# Side-chain replacements in a minibinder against ribosomal protein uS9

A loop proline, flanked by a tyrosine and an isoleucine, marked the site on small ribosomal subunit protein uS9 where a 91-residue minibinder was modelled. Structures and binding changes alike were predicted by computer, not measured at the bench.

Target sequence: MSDYIIKVGKRKTAIARAIIRKGSGKFLINGYPIELYPIEILREKMLEPIRILGDRSKEIDIDVNVHGGGNTGQADATRTAMAKAIIEYFKDSDLEAEIRAYDRSMLVNDVRRKMPKKPMGYGARAKRQKSYR

Starting binder sequence: GADEIRAGLRELMRRVAESAARGRARMRRLAERFSRMPSRQAREAARLMSWVLFGMADVDDDGMFRRAAQRLADYIEREVLENGPPDPDDQ

Predicted starting complex, target first:
Amino acid sequence: MSDYIIKVGKRKTAIARAIIRKGSGKFLINGYPIELYPIEILREKMLEPIRILGDRSKEIDIDVNVHGGGNTGQADATRTAMAKAIIEYFKDSDLEAEIRAYDRSMLVNDVRRKMPKKPMGYGARAKRQKSYR
Amino acid sequence: GADEIRAGLRELMRRVAESAARGRARMRRLAERFSRMPSRQAREAARLMSWVLFGMADVDDDGMFRRAAQRLADYIEREVLENGPPDPDDQ
């Protein structure tokens, strides 16, 4: 039986891959402890799934490899990958419901929103069209 | 050894209390010194210090830097020195 599960989170160009396994509560981002992440708001964002999980977080390790995007995108992608990983690892519908109630976007890979349409056709060219004949 | 690491952390926190700039300079020196030590605990402490320095590179707020440094110092004591594997070279 495999001792690990892999899940992916995406935010714009950031891609995070979370590997979850039985462990002792070690949570890494690119080899560094997430609890030492310097930017507080992003650190707490990435730790949200672990805080929702509670004491069961001490039963697992999660190693996240993330690349691309900026710091905010990477934190969002990491949060999503971790949330998906703990849901799959524990297979607990109450846990999944609690995560969705906290922030539904935590479980969705949001690579981008629909981009604005092209600027409206430039009027200078439209004004030069011949409209009589 | 562990005692050298703890002494460095105490000095770091003294410098951090003075200013972010002095704390940053001290953390950089400690990271460089510890990275060259044979102790695995010292090298791990150096690795973590360097990462925090990189993530705090643009932070001039003394309070923010002090809190990050304190969190780092507490982590090193708890997870590297107390709860980590014994360092075979720390005799």

Each design was made from the current lead, initially the starting binder, and compared with it. All replacements were in the binder.

## Arg47 to Trp, Trp51 to Ile, Arg71 to Tyr, Arg78 to Tyr

In binder helix 3, Arg47 hydrogen-bonded to the target's Gly31 backbone, and Trp51 lay against target Ile29, Tyr32, Pro33, Leu36, Tyr37 and Pro38. In helix 4, Arg71 touched target Leu36 and Arg43, and Arg78 formed a salt bridge with target Glu35. Together, the replacements were predicted to reduce affinity greatly. No reliable pose emerged, and no single replacement could be blamed.

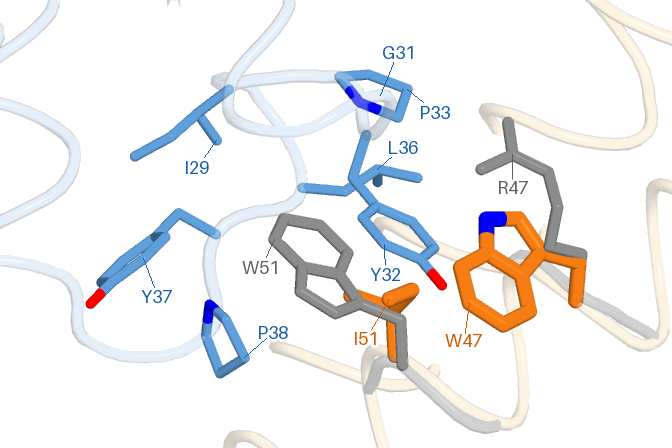
Trp51 to Ile and Arg47 to Trp on the earlier pose, with old side chains gray, new ones orange and target residues, including Tyr32 and Leu36, blue. Dashes in these pictures mark polar contacts in a single prediction; some don't hold up in repeat predictions, and the text doesn't count them.

## Leu48 to Phe, Tyr75 to Val

Leu48 (helix 3) and Tyr75 (helix 4) both rested on target Pro33 and Leu36. Relative to the current lead, this pair sharply weakened the modelled association, leaving the binder's placement uncertain. Crowding at position 48 or loss of the ring at 75 may have contributed.

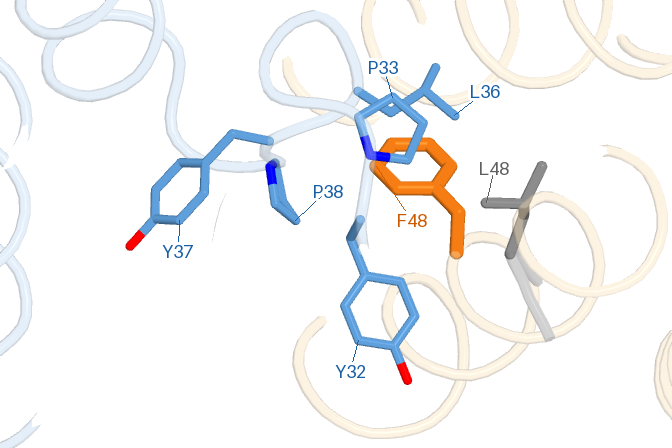
Leu48 to Phe on the earlier pose, near target Pro33 and Leu36.

## Ala57 to Lys, Tyr75 to Trp

Ala57 (helix 3) had no persistent target contact, whereas Tyr75 touched target Pro33, Glu35 and Leu36. Following the replacements, the complex was predicted to be more stable, and this design became the current lead. Trp75 covered the same residues, binder Arg71 gained a hydrogen bond to the target's Glu35 backbone, and binder Arg78 lost its salt bridge. Neither replacement's contribution was isolated.

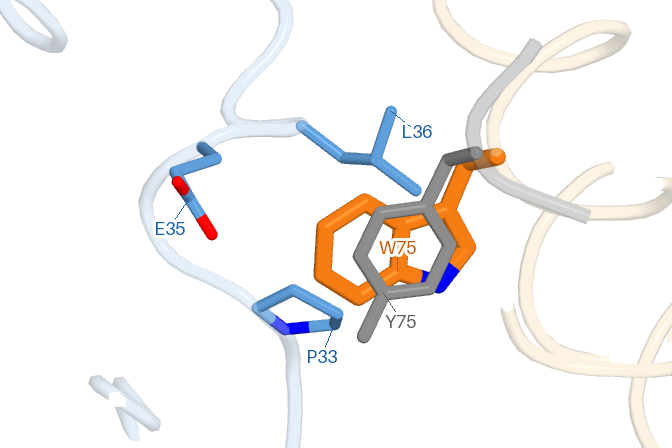
Tyr75 to Trp beside target Pro33, Glu35 and Leu36.

## Arg40 to Lys

Arg40 (helix 3) lay outside the interface. Its replacement was about neutral for predicted affinity and was not kept. Lysine preserved the charge and likewise made no lasting contact.

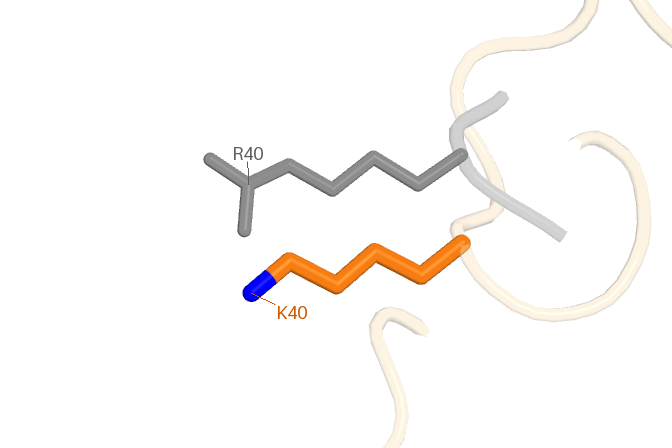
Arg40 to Lys, with no target residue close enough to draw.

## Trp51 to Met, Arg71 to Ala, Leu72 to Val, Trp75 to Lys

Both tryptophans and Leu72 (helix 4) met target Leu36, while Arg71 reached target Glu35 and Arg43. Compared with the current lead, the design was predicted to lose much of its affinity. It had no dependable pose, plausibly because so much nonpolar surface was removed at once.

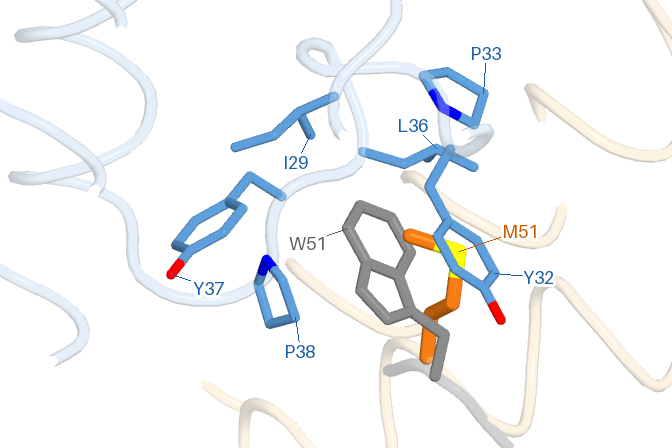
Trp51 to Met on the earlier pose, near target Tyr32, Leu36 and Tyr37.

## Arg47 to Asn, Met56 to Phe

Arg47 contacted target Gly31 and Tyr32, and Met56 (helix 3) touched target Pro38. The replacements greatly weakened the computed association, and no clear pose remained. Asparagine may have been too short, or phenylalanine too rigid.

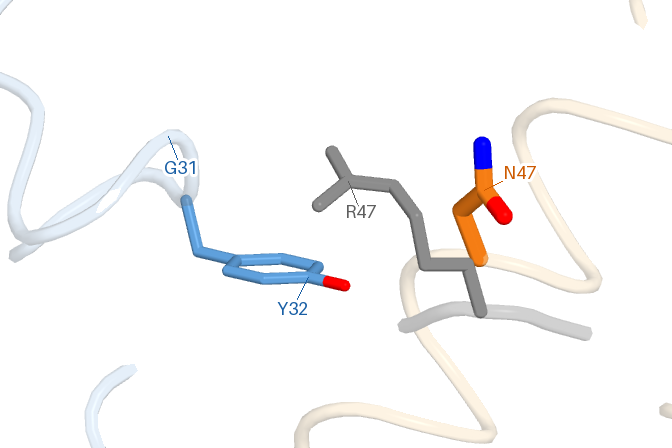
Arg47 to Asn near target Gly31 and Tyr32.

## Arg71 to Gln

Arg71 hydrogen-bonded to the target's Glu35 backbone and lay against target Arg43, despite their shared positive charge. Following this replacement alone, the modelled complex was far less stable and had no settled pose. Arginine's length or charge apparently mattered more than any relief from repulsion.

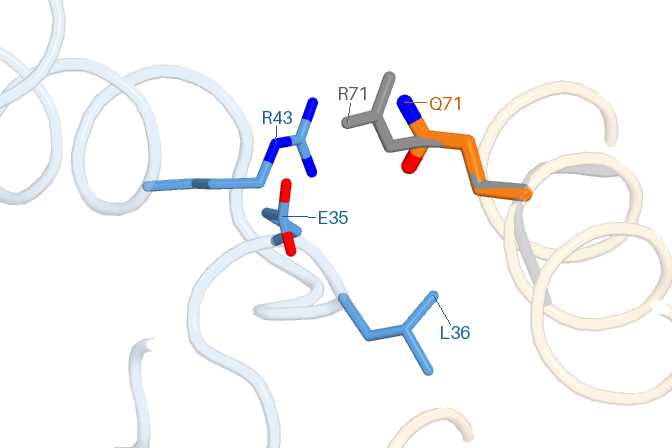
Arg71 to Gln on the earlier pose, near target Glu35, Leu36 and Arg43.

## Ala25 to Glu, Arg29 to Glu, Val52 to Ile, Ala73 to Val

Val52 (helix 3) only grazed target Leu36 and Pro38; the others, in helices 2 and 4, lay outside the interface. The replacements enhanced predicted affinity, and all were carried forward. Ile52 settled against target Pro38. Its extra carbon may have filled a gap, although the other changes could also have helped.

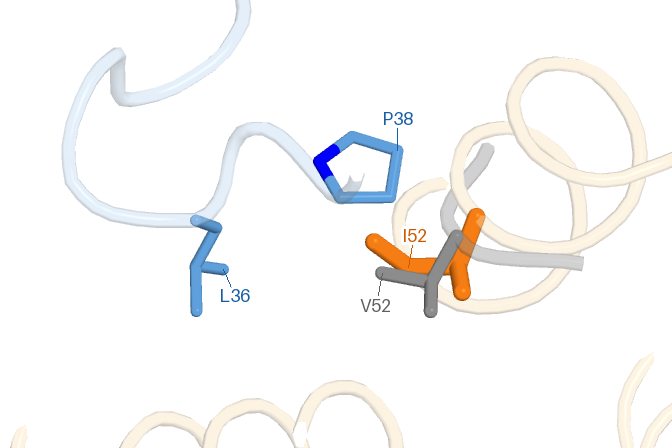
Val52 to Ile beside target Leu36 and Pro38.

## Arg71 to Phe

Arg71 still engaged target Glu35 and Arg43. Phenylalanine there was predicted to reduce affinity severely, and the binder could not be placed reliably. Nonpolar bulk seemed no better a substitute for arginine than glutamine had been.

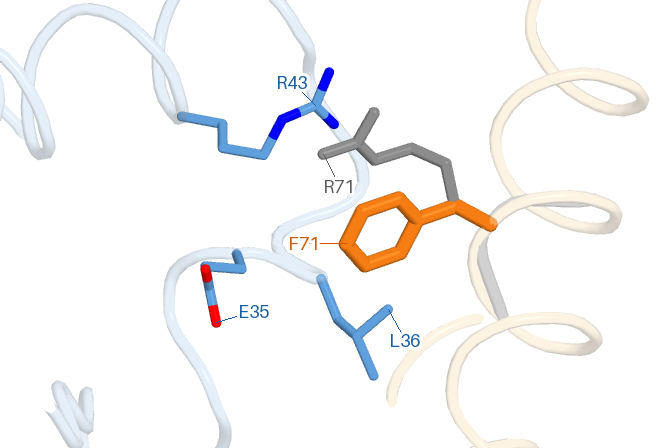
Arg71 to Phe on the earlier pose, near target Glu35, Leu36 and Arg43.

## Gly55 to Leu

Gly55 (helix 3) scarcely reached target Pro38 and Ile39. Its replacement strengthened the modelled association, making this design the current lead. Leu55 lay against target Tyr37 and Pro38, while binder Trp51 left Pro38. Binder Val59 and Met64 gained contact with target Ile39 and Pro38, respectively, and binder Arg78 recovered its salt bridge. A side chain probably filled space that glycine left empty, and may have steadied the helix.

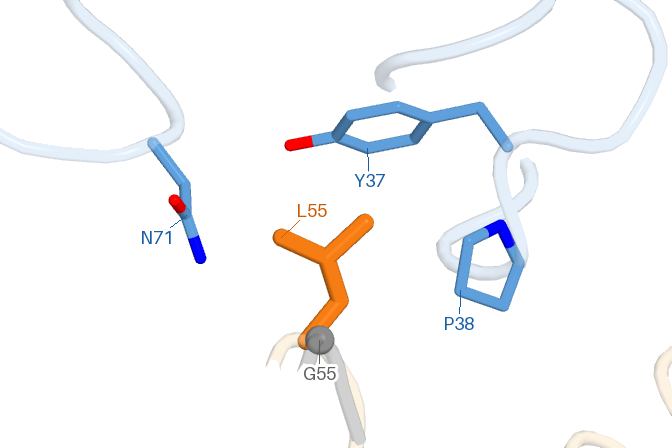
Gly55 to Leu beside target Tyr37, Pro38 and Asn71.

## Ala17 to Arg, Leu55 to Thr, Trp75 to Tyr, Glu77 to Arg

Leu55 touched target Tyr37 and Pro38, and Trp75 covered target Pro33, Glu35 and Leu36; Ala17 (helix 1) and Glu77 (helix 4) made no regular contact. Following the replacements, the predicted complex was about equally stable, and the current lead stayed. Thr55 and Tyr75 kept those partners, with Thr55 adding target Ile39, suggesting that both positions tolerated somewhat smaller side chains.

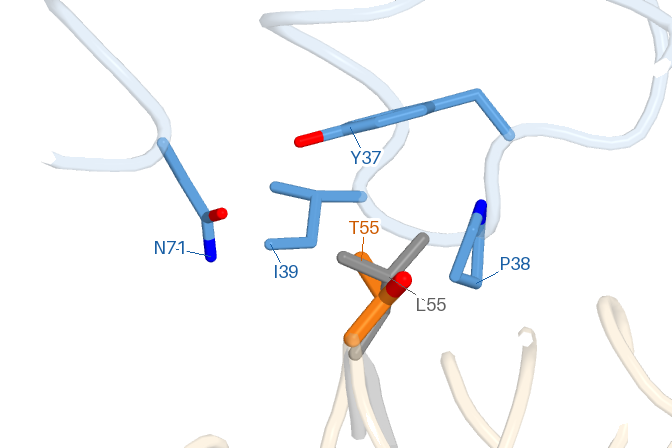
Leu55 to Thr beside target Tyr37, Pro38 and Ile39.

## Glu32 to Arg, Glu44 to Arg, Phe54 to Met, Pro85 to Glu

None of these residues, in helices 2 and 3 and a loop, consistently touched the target. The replacements were roughly neutral for computed affinity and were not kept. Arg44 brushed target Gly31, Tyr32 and Pro33, and binder Trp75 hydrogen-bonded to target Glu35. These gains may have offset contacts lost by binder Arg47 and Leu48.

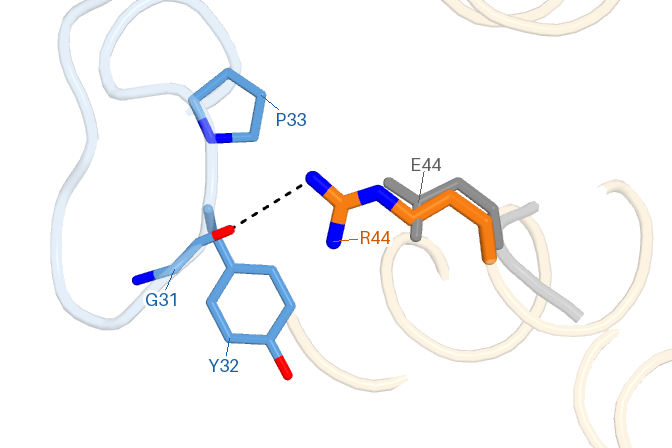
Glu44 to Arg near target Gly31, Tyr32 and Pro33.

## Arg47 to Ile, Arg71 to Met

Arg47 met target Gly31 and Tyr32, and Arg71 met target Glu35 and Arg43. The pair of replacements was predicted to reduce affinity greatly and yielded no trustworthy pose. Given the earlier single replacements, losing Arg71 could have sufficed.

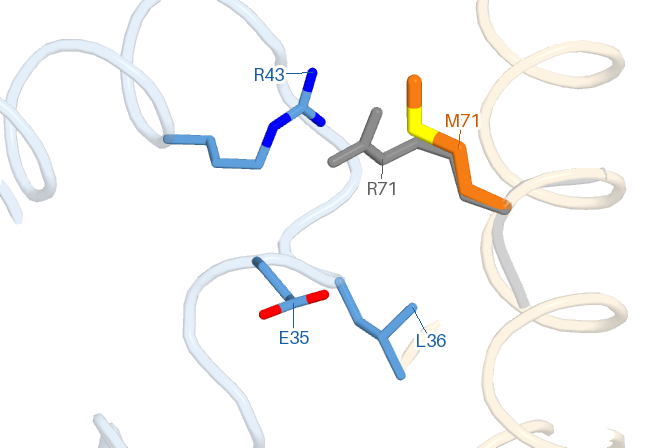
Arg71 to Met on the earlier pose, near target Glu35, Leu36 and Arg43.

## Arg47 to Trp, Trp51 to Ile, Val59 to Trp, Trp75 to Asn

Arg47 and the tryptophans lined the target stretch from Gly31 to Tyr37, while Val59, in a loop, touched target Ile39. The replacements drastically weakened the predicted association, leaving the pose unresolved. New tryptophans elsewhere apparently could not make up for the side chains removed.

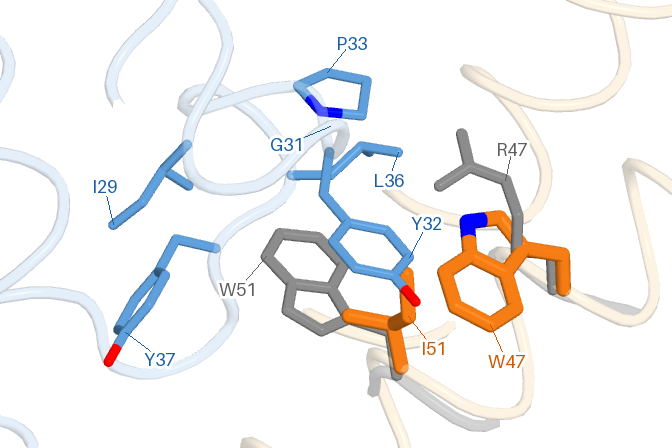
Trp51 to Ile and Arg47 to Trp on the earlier pose, near target Gly31, Tyr32 and Leu36.

## Glu11 to Ala, Arg26 to Leu, Met64 to Gln, Pro88 to Asp

Of these, only Met64 (helix 4) contacted the target, at Pro38 and Glu40. After the replacements, the modelled complex was about as stable, and the current lead was retained. Gln64 traded the proline contact for a hydrogen bond to the target's Glu40 backbone, perhaps an even exchange. Binder Arg71 lost its hydrogen bond.

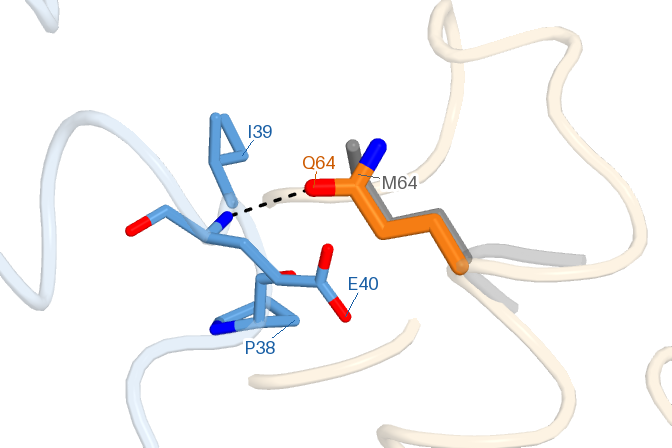
Met64 to Gln beside target Pro38, Ile39 and Glu40.

## Trp51 to Met, Met64 to Val

Trp51 rested on target Tyr32, Leu36 and Tyr37, and Met64 on target Pro38 and Glu40. The replacements reduced expected affinity steeply. Met51 kept only target Tyr32, and Val64 had no lasting contact. Binder Val59 left target Ile39, and binder Arg67 lost a salt bridge with target Glu40. The smaller side chains probably could not span the site.

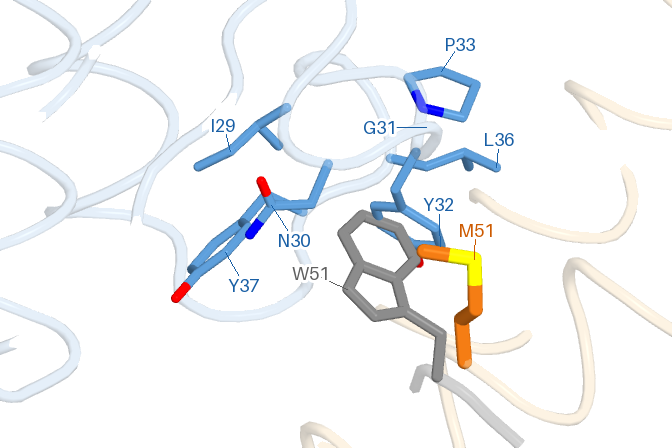
Trp51 to Met near target Tyr32, Leu36 and Tyr37.

## Trp51 to Met, Ile52 to Asp, Leu55 to Phe, Met64 to Phe

The original residues clustered around target Tyr37 and Pro38. Compared with the current lead, the design was predicted to bind far more weakly and lacked a clear pose. Possible causes included the lost tryptophan ring, a charge against proline and crowding by the phenylalanines.

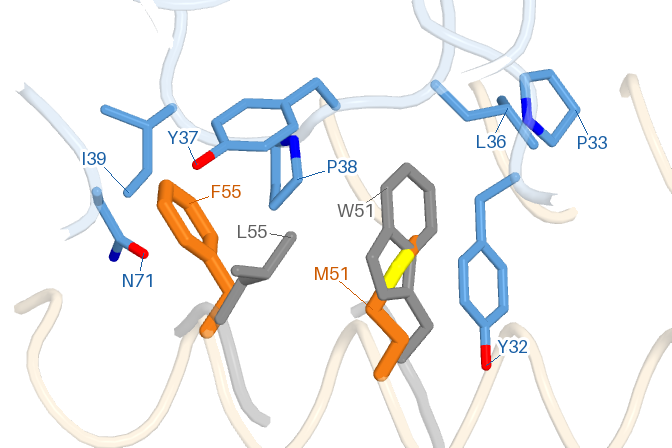
Trp51 to Met and Leu55 to Phe on the earlier pose, near target Tyr32, Tyr37 and Pro38.

## Met56 to Val, Met64 to Ala, Arg71 to Met, Leu72 to Ala

Both methionines touched target Pro38, Arg71 engaged target Glu35 and Arg43, and Leu72 skimmed target Leu36. The replacements greatly weakened the computed association. Val56 still met the proline, Ala64 hardly did, and Met71 moved to target Leu36. Binder Arg47 lost its contacts, and binder Leu48 and Trp51 found new partners, suggesting that the trimmed interface had shifted.

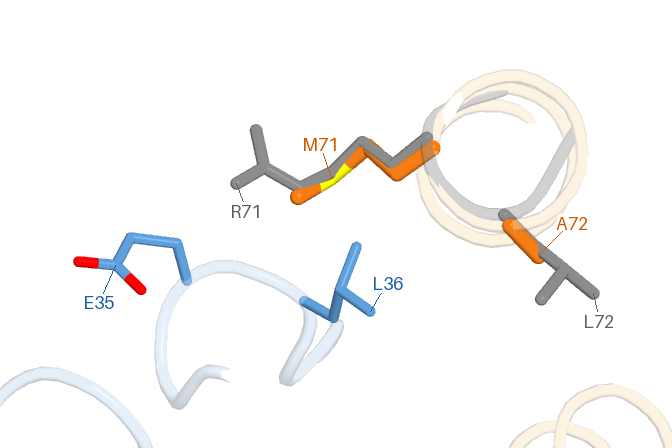
Arg71 to Met and Leu72 to Ala near target Glu35 and Leu36, with the old binder laid onto the new pose.

## Trp75 to Tyr

Trp75 covered target Pro33, Glu35 and Leu36. Following its replacement, the predicted complex was about equally stable, and tryptophan was retained. Tyr75 covered the same patch, so either ring seemed adequate. Binder Arg71 exchanged its hydrogen bond and its contact with target Arg43 for target Leu36, so those interactions alone did not explain its importance.

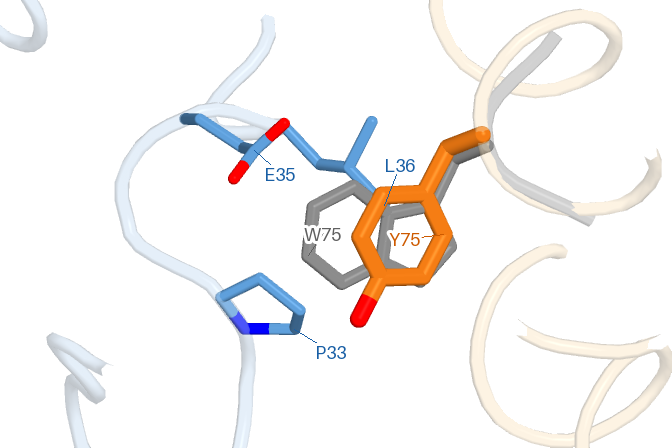
Trp75 to Tyr beside target Pro33, Glu35 and Leu36.

## The final design and the target's preferences

The best design arose with Gly55 to Leu and also carried Ala25 to Glu, Arg29 to Glu, Val52 to Ile, Ala57 to Lys, Ala73 to Val and Tyr75 to Trp. It was predicted to bind far better than the starting binder, with a confidently modelled interface.

Final binder sequence: GADEIRAGLRELMRRVAESAARGRERMRELAERFSRMPSRQAREAARLMSWILFLMKDVDDDGMFRRAAQRLVDWIEREVLENGPPDPDDQ

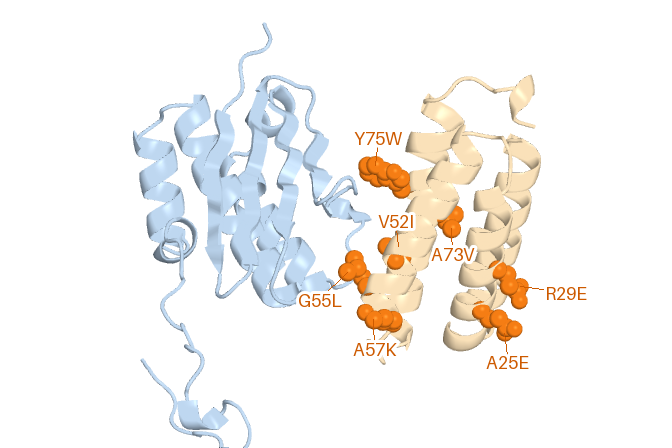
The final complex, with the target pale blue, the binder pale orange and side chains that differ from the start as orange spheres.

The predictions favored nonpolar packing around target Pro38, supplied by binder Ile52, Leu55, Met56, Met64 and Ala68; threonine at 55 and glutamine at 64 were tolerated alongside other changes. They also favored tryptophan at 51 against target Tyr32, Leu36 and Tyr37, and tryptophan or tyrosine at 75 over target Pro33 and Leu36. Arginine at 71 was the clearest preference, despite nearby target Arg43. Binder Arg47, Arg67 and Arg78 added polar contacts with target Gly31, Glu40 and Glu35, respectively, though none was tested alone.

The predictions argued against replacing Arg71 or leaving glycine at 55. On the weaker evidence of combined replacements, they also disfavored removing Arg47, Trp51 or the aromatic ring at 75.